# Fitting a minibinder to a VapC family toxin

How does a small helical protein grip a surface where oily side chains sit among hydroxyls, charges and exposed backbone? Covering nonpolar atoms is generally favorable, but a polar group stripped of water needs a new partner. That is the problem posed by our target, a VapC family toxin of a type II toxin-antitoxin system from Spirosomataceae.

Target sequence: MGKAYLIDTSAYSKYLSGLLLPDKLDLMAETVEMNPIISVITRIELLSWVAVVKEVEASVREFITVSSVLSLDEPVILQTIRLRRQYRSVKLPDAIIAATALVYDFTLLPTNDSDFQKIDGLNYQSLSK

Starting 90-residue binder: SEYDKMTLKELAEKKIKTKENVNIILLFAVENYTKEEIREVFKKAVKENVNKEDAIFFSILIGYLLLALRDDKELSEKVEAILEIFQERI

Predicted starting complex, target first:
């Protein structure tokens, strides 16, 4: 009903690691308890990573199951190409995540502001600070 | 911070006994000490102070710290070394 958020991989990981300040923790808790929205990049990153820490696999799979996972469709691909041409330092996974947020007009929840703050038109709510 | 004035041994012995703030403390440790220093000190501290149930809980928290740091190879390798120590207690 309110603002729609796209949860970045770093946002999810920092939420569960206990590193968020109280007001950011409350925001993430509300966002995760609603129908959370993630990029297919975040699904890939989370499922690739669980091999390192088996104790978290059930939790990660449940989060993905309850999330809306947005695919890398043609609009997102084209936006990713535009971002990579304009912002040459943005790594491909971050460009796809930013492009997804732009295409769907979502507010990105990142913890690495420097990767995203230079992207014109991108709405984001920093979870750092 | 208060951590700037503590030795690594003090951090490991005094601060990893509680579930609160463990990842903040680990982040400070990996930013300021070598992998070898961390392994030597934390192996002893975990063996002496962390039981099996707590080792599972800490492994979950440290696992998410490792995920949060995945793009920084040096820091993530140090966190992984600590995670392995906790996992060995399971």
């Amino acid at each position: 009903m309110g603002k729609a958020y796209l949860i970045d991989t770093s946002a999810y990981s920092k939420y569960l690691s206990g590193l968020l300040l109280p007001d950011k923790l409350d925001l993430m808790a509300e966002t995760v308890e609603m129908n959370p929205i993630i990029s297919v990049i975040t699904r890939i990153e989370l499922l690739s990573w669980v091999a390192v820490v088996k104790e978290v696999e059930a939790s990660v799979r449940e989060f993905i199951t309850v999330s809306s996972v947005l695919s890398l469709d043609e609009p997102v691909i084209l936006q990713t190409i535009r971002l990579r041409r304009q912002y040459r330092s943005v790594k491909l996974p971050d460009a796809i995540i930013a492009a997804t947020a732009l295409v769907y007009d979502f507010t990105l929840l990142p913890t690495n502001d420097s990767d995203f703050q230079k992207i014109d038109g991108l709405n984001y709510q920093s979870l750092s600070k | 911070s208060e951590y700037d004035k503590m030795t690594l041994k003090e951090l490991a012995e005094k601060k990893i006994k509680t579930k609160e703030n463990v990842n903040i403390i680990l982040l400070f440790a990996v930013e300021n000490y070598t992998k070898e220093e961390i392994r030597e000190v934390f192996k002893k501290a975990v063996k002496e102070n962390v039981n099996k149930e707590d080792a599972i809980f800490f492994s979950i928290l440290i696992g998410y710290l490792l995920l949060a740091l995945r793009d920084d190879k040096e820091l993530s390798e140090k966190v992984e070394a600590i995670l392995e120590i906790f996992q060995e207690r399971i």

All structures and binding effects here are computed, not measured. Each design is made from and compared with the reference, the best design so far, which is initially the starting binder. Changes are always to the binder.

## Asparagine 23 to glutamine, leucine 65 to methionine

Asn23, in helix 2, hydrogen-bonds to the target's Ser17 backbone and rests against its Leu19. Binder Leu65, in helix 4, grazes both. True or false: glutamine at 23 with methionine at 65 would favor binding.

Prediction: False; the pair disfavors it. Gln23 keeps the same contacts and Met65 makes no steady one, which leaves the decline largely unexplained.

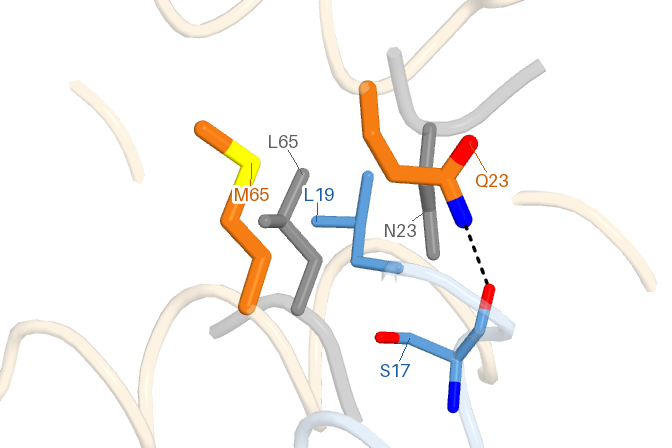
Asparagine 23 to glutamine and leucine 65 to methionine, with old side chains gray, new ones orange, and target Ser17 and Leu19 blue. In every panel, a dashed line is a polar contact in that particular model; the description keeps to bonds found in a majority of the models.

## Glycine 63 to arginine, leucine 67 to phenylalanine

In helix 4, Gly63 brushes target Trp49 and Val53, while Leu67 presses against target Ser13 and Trp49. If we substitute arginine and phenylalanine respectively, do we lose affinity?

Prediction: Yes, affinity falls sharply, and no reliable bound arrangement emerges. Either larger side chain may crowd the target near Trp49.

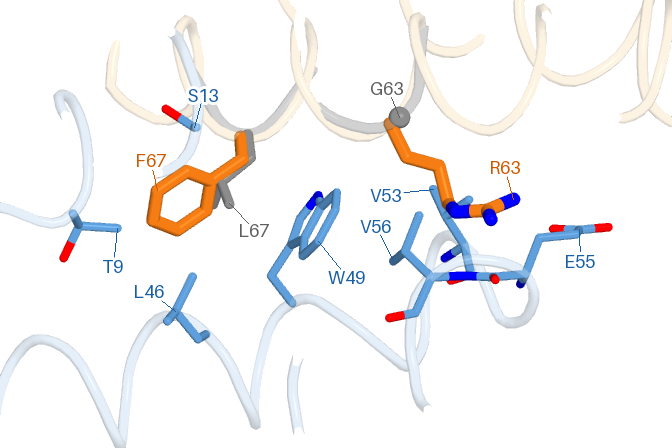
Glycine 63 to arginine and leucine 67 to phenylalanine, overlaid on the reference pose near target Ser13, Trp49 and Val53.

## Asparagine 23 to arginine

Suppose arginine replaces Asn23, which bonds to the target's Ser17 backbone beside Leu19. Is that an upgrade for binding?

Prediction: No, a large downgrade, with the binder's placement now uncertain. Asparagine and glutamine both make the backbone bond, so a neutral amide may fit where a long, charged side chain does not.

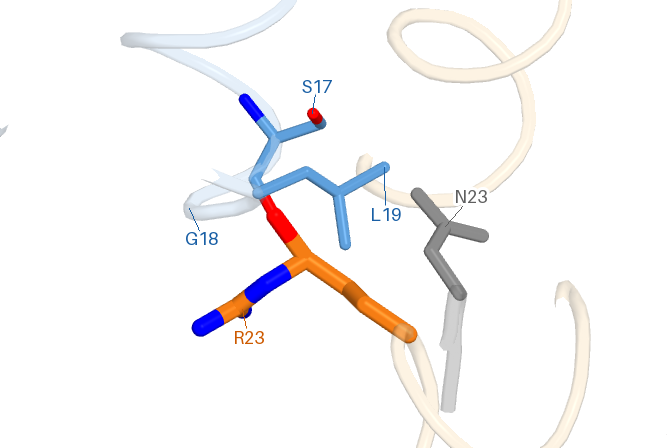
Asparagine 23 to arginine beside target Ser17, Gly18 and Leu19.

## Serine 59 to asparagine

The binder's Ser59, in helix 4, only skims target Val53. True or false: asparagine here would favor binding.

Prediction: False; it strongly disfavors binding and yields no convincing complex. So faint a contact explains little, though there may be room only for a small residue.

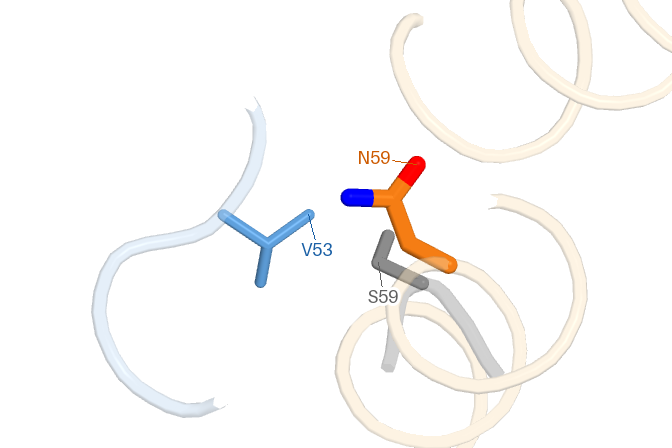
Binder serine 59 to asparagine near target Val53.

## Leucine 61 to lysine

Leu61, in helix 4, lies against target Ser17. If we make it lysine, do we lose affinity?

Prediction: No, we gain a great deal. Lys61 hydrogen-bonds to the backbone of target Leu16, and binder Asn21 gains a bond to the backbone of target Ser17. Carbonyls near a helix's end often lack partners, which probably makes hydrogen-bond donors welcome here. This design becomes the reference.

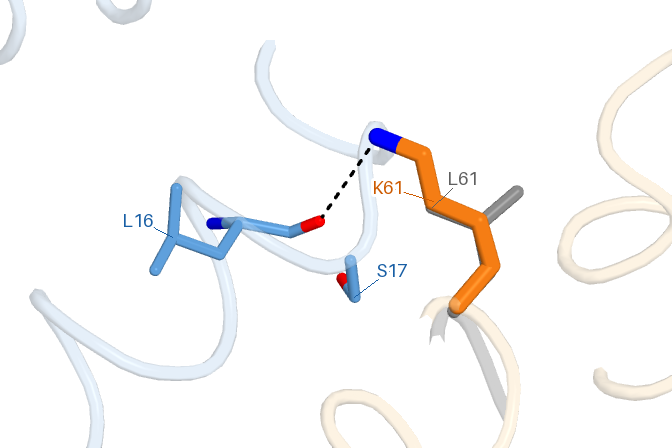
Leucine 61 to lysine beside target Leu16 and Ser17.

## Isoleucine 24 to alanine, alanine 68 to arginine

Ile24, in helix 2, leans on target Leu19, and Ala68, in helix 4, on target Ser13. Suppose we swap in alanine at 24 and arginine at 68. Is that an upgrade?

Prediction: No, a steep downgrade, without a dependable binding geometry. Lost packing at 24, crowding at 68, or both could be responsible.

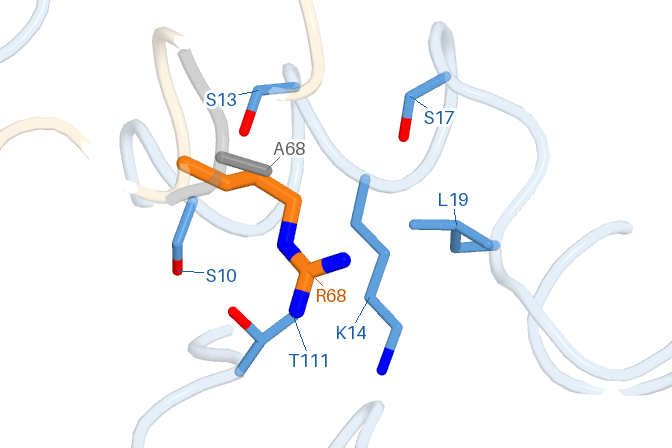
Alanine 68 to arginine near target Ser10, Ser13 and Lys14.

## Isoleucine 24 to glutamine

Ile24 makes a nonpolar contact with target Leu19. True or false: relative to the reference, glutamine would favor binding.

Prediction: False; binding is about the same. Gln24 still meets target Leu19, perhaps because its methylene groups stand in for isoleucine. The reference is unchanged.

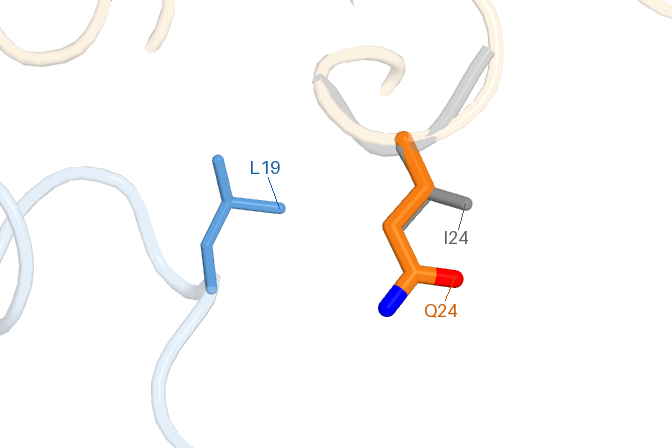
Isoleucine 24 to glutamine beside target Leu19.

## Arginine 70 to lysine

From a loop, Arg70 rests on target Thr9 and Trp49 and forms a salt bridge with target Glu45. If we make it lysine, do we lose affinity?

Prediction: Yes, affinity drops greatly. Lys70 keeps the salt bridge but loses the packing. Charge alone seems insufficient, and arginine's flat guanidinium group probably supplies surface that lysine lacks.

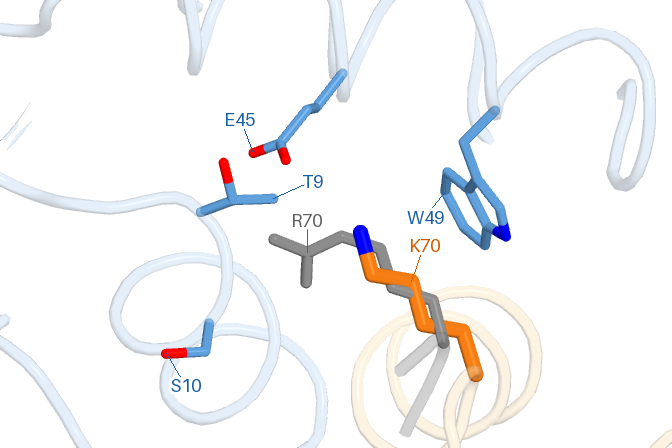
Arginine 70 to lysine near target Thr9, Glu45 and Trp49.

## Tyrosine 64 to lysine

Tyr64, in helix 4, covers target Leu16, Ser17 and Val56 and hydrogen-bonds to the target's Ser59. Suppose lysine takes its place. Is that an upgrade?

Prediction: Yes, an upgrade. Lys64 still touches target Leu16 and Val56, and its own backbone bonds to target Ser17. Its flexible carbon chain may fit more easily than a ring. The contacts are only a partial explanation, since binder Asn21 loses its bond to target Ser17 and binder Arg70 leaves target Thr9. This becomes the reference.

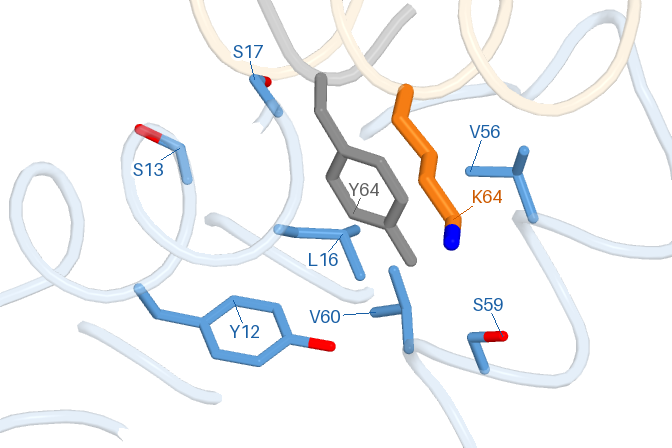
Tyrosine 64 to lysine among target Leu16, Ser17, Val56 and Ser59.

## Lysine 64 to proline, leucine 65 to alanine

Lys64 engages target Leu16, Ser17 and Val56, and Leu65 now sits against target Leu19. True or false: proline at 64 with alanine at 65 would favor binding.

Prediction: False; binding is far worse, and its geometry is unresolved. Proline lacks a backbone NH and may distort helix 4, although shortening residue 65 could also contribute.

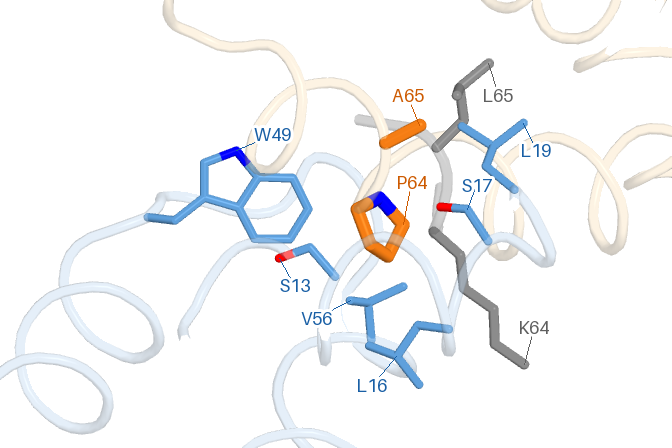
Lysine 64 to proline and leucine 65 to alanine near target Leu16, Ser17, Leu19 and Val56.

## Lysine 15 to valine, isoleucine 24 to glutamine

Lys15, in helix 1, has no lasting target contact, and Ile24 now only grazes target Gly18 and Leu19. If we substitute valine and glutamine respectively, do we lose affinity?

Prediction: No, we gain it. Gln24 hydrogen-bonds to the backbone of target Gly18, while Val15 finds no steady partner on the target. The bond may help, but glutamine alone is neutral in the earlier Tyr64 background, so neither change can claim the credit. Both enter the reference.

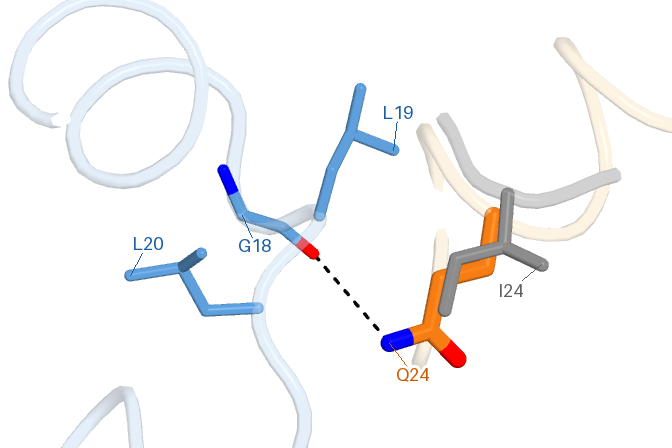
Isoleucine 24 to glutamine beside target Gly18, Leu19 and Leu20.

## Leucine 65 to valine, leucine 67 to isoleucine

Leu65 lightly touches target Ser17 and Leu19, while Leu67 nestles among target Tyr12, Ser13, Leu46 and Trp49. Suppose we swap in valine at 65 and isoleucine at 67. Is that an upgrade?

Prediction: No, a major downgrade, and the binder cannot be placed reliably. Both replacements branch next to the backbone, so either might weaken the helix or spoil the fit.

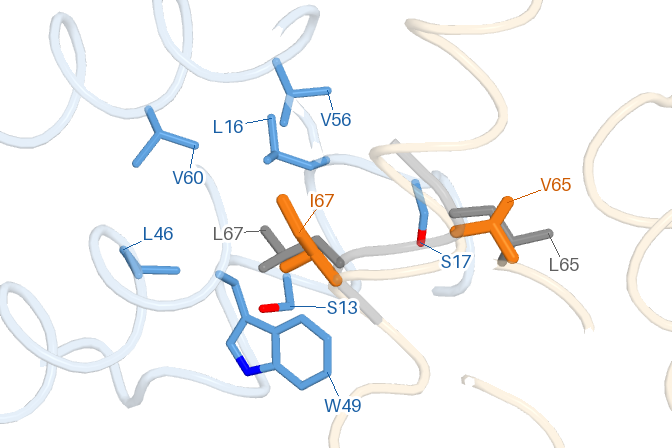
Leucine 65 to valine and leucine 67 to isoleucine near target Ser13, Ser17, Leu46 and Trp49.

## Alanine 45 to leucine, lysine 64 to tyrosine

Ala45, in binder helix 3, has no consistent target contact; Lys64 meets target Leu16, Ser17 and Val56. True or false: leucine at 45 with tyrosine at 64 would favor binding.

Prediction: False; the pair strongly disfavors it. Leu45 makes no steady contact. Tyr64 lies against target Leu16, Ser17, Trp49 and Val56 and bonds to target Ser59. Binder Asn23, Gln24 and Ile60 gain packing, but Leu67 loses target Tyr12 and Leu46, and Arg70 loses target Trp49. The ring may displace these anchors, consistent with the earlier preference for lysine, though Leu45 could share the blame.

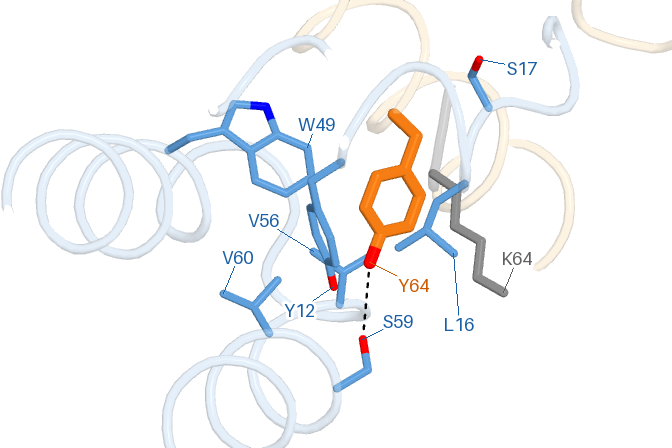
Lysine 64 to tyrosine among target Leu16, Ser17, Trp49, Val56 and Ser59.

## Glycine 63 to phenylalanine

Gly63 just reaches target Trp49, Val53 and Val56. If we make it phenylalanine, do we lose affinity?

Prediction: Yes, by a wide margin, with no trustworthy bound structure. Although the neighbors are nonpolar, the helix probably passes too close to admit a ring. Crowding would also fit the earlier design containing Arg63.

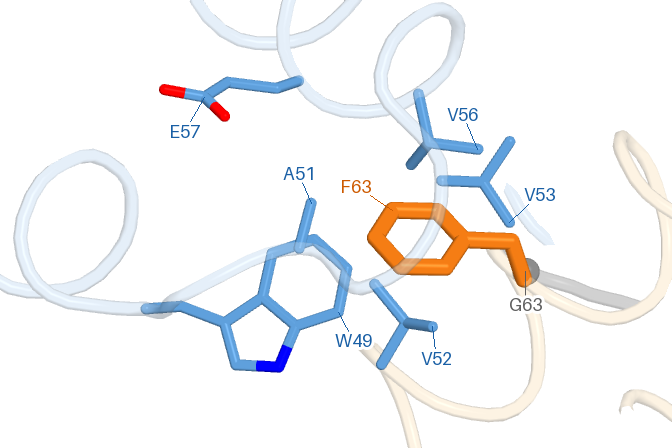
Glycine 63 to phenylalanine, overlaid on the reference pose near target Trp49, Val53 and Val56.

## Leucine 67 to valine

Suppose valine replaces Leu67 amid target Tyr12, Ser13, Leu46 and Trp49. Is that an upgrade?

Prediction: No, a downgrade. Val67 touches target Ser13, Leu16 and Trp49, and binder Leu66 picks up target Trp49. Target Tyr12 and Leu46 are lost, suggesting that valine is too short.

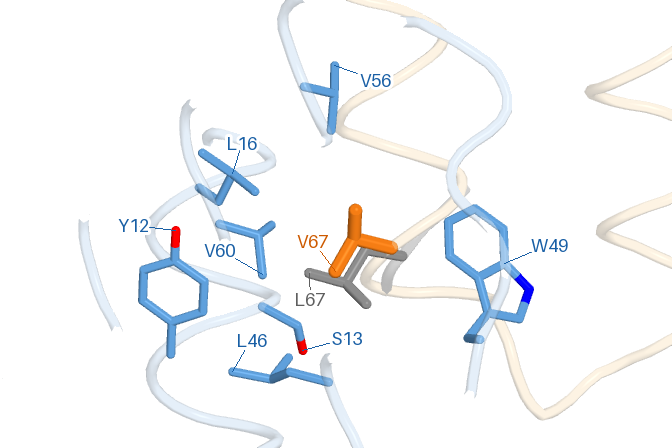
Leucine 67 to valine among target Tyr12, Ser13, Leu16, Leu46 and Trp49.

## Leucine 67 to glutamate

The reference retains Leu67 against target Tyr12, Ser13, Leu46 and Trp49. True or false: glutamate here would favor binding.

Prediction: False; binding is much worse, and no clear docking arrangement remains. Burying a carboxylate in this largely nonpolar pocket probably costs too much hydration.

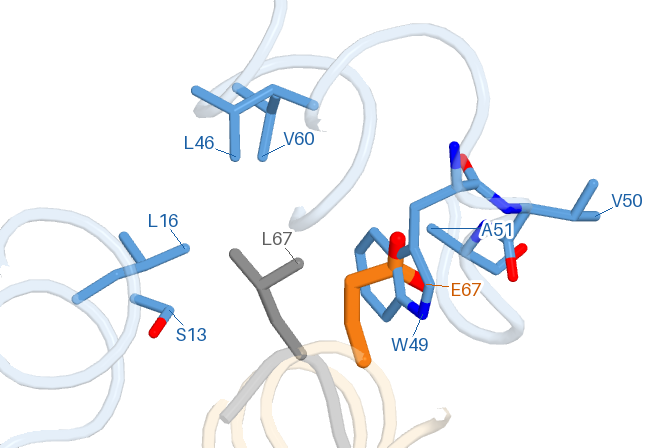
Leucine 67 to glutamate, overlaid on the reference pose near target Ser13, Leu46 and Trp49.

## What this target wants

The best design carries lysine 15 to valine, isoleucine 24 to glutamine, leucine 61 to lysine and tyrosine 64 to lysine. It is predicted to bind far better than the start, through a confidently modelled interface.

Final sequence: SEYDKMTLKELAEKVIKTKENVNQILLFAVENYTKEEIREVFKKAVKENVNKEDAIFFSIKIGKLLLALRDDKELSEKVEAILEIFQERI

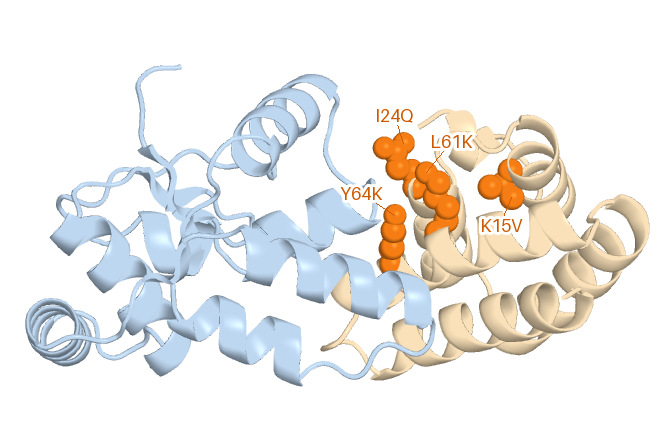
The final complex, with the target pale blue, the binder pale orange and side chains that differ from the start as orange spheres.

The predictions favor leucine at binder position 67, reaching into the pocket formed by target Tyr12, Ser13, Leu46 and Trp49. They prefer arginine to lysine at 70, against target Trp49, and lysine to tyrosine at 64, across target Leu16 and Val56. Binder Leu27, Ile60, Leu66, Ala68 and Leu83 supply the surrounding packing.

Along the target backbone from Leu16 to Gly18, they favor hydrogen-bonding side chains: asparagine at 23, lysine at 61 and, less certainly, glutamine at 24. Lys61 brings a large predicted gain, although its bond is not among the final contacts.

The predictions argue against bulk at binder positions 59 and 63, arginine at 23, and a shorter or charged residue at 67. Evidence from paired changes also cautions against arginine at 68, proline at 64, and branching next to the backbone at 65 and 67.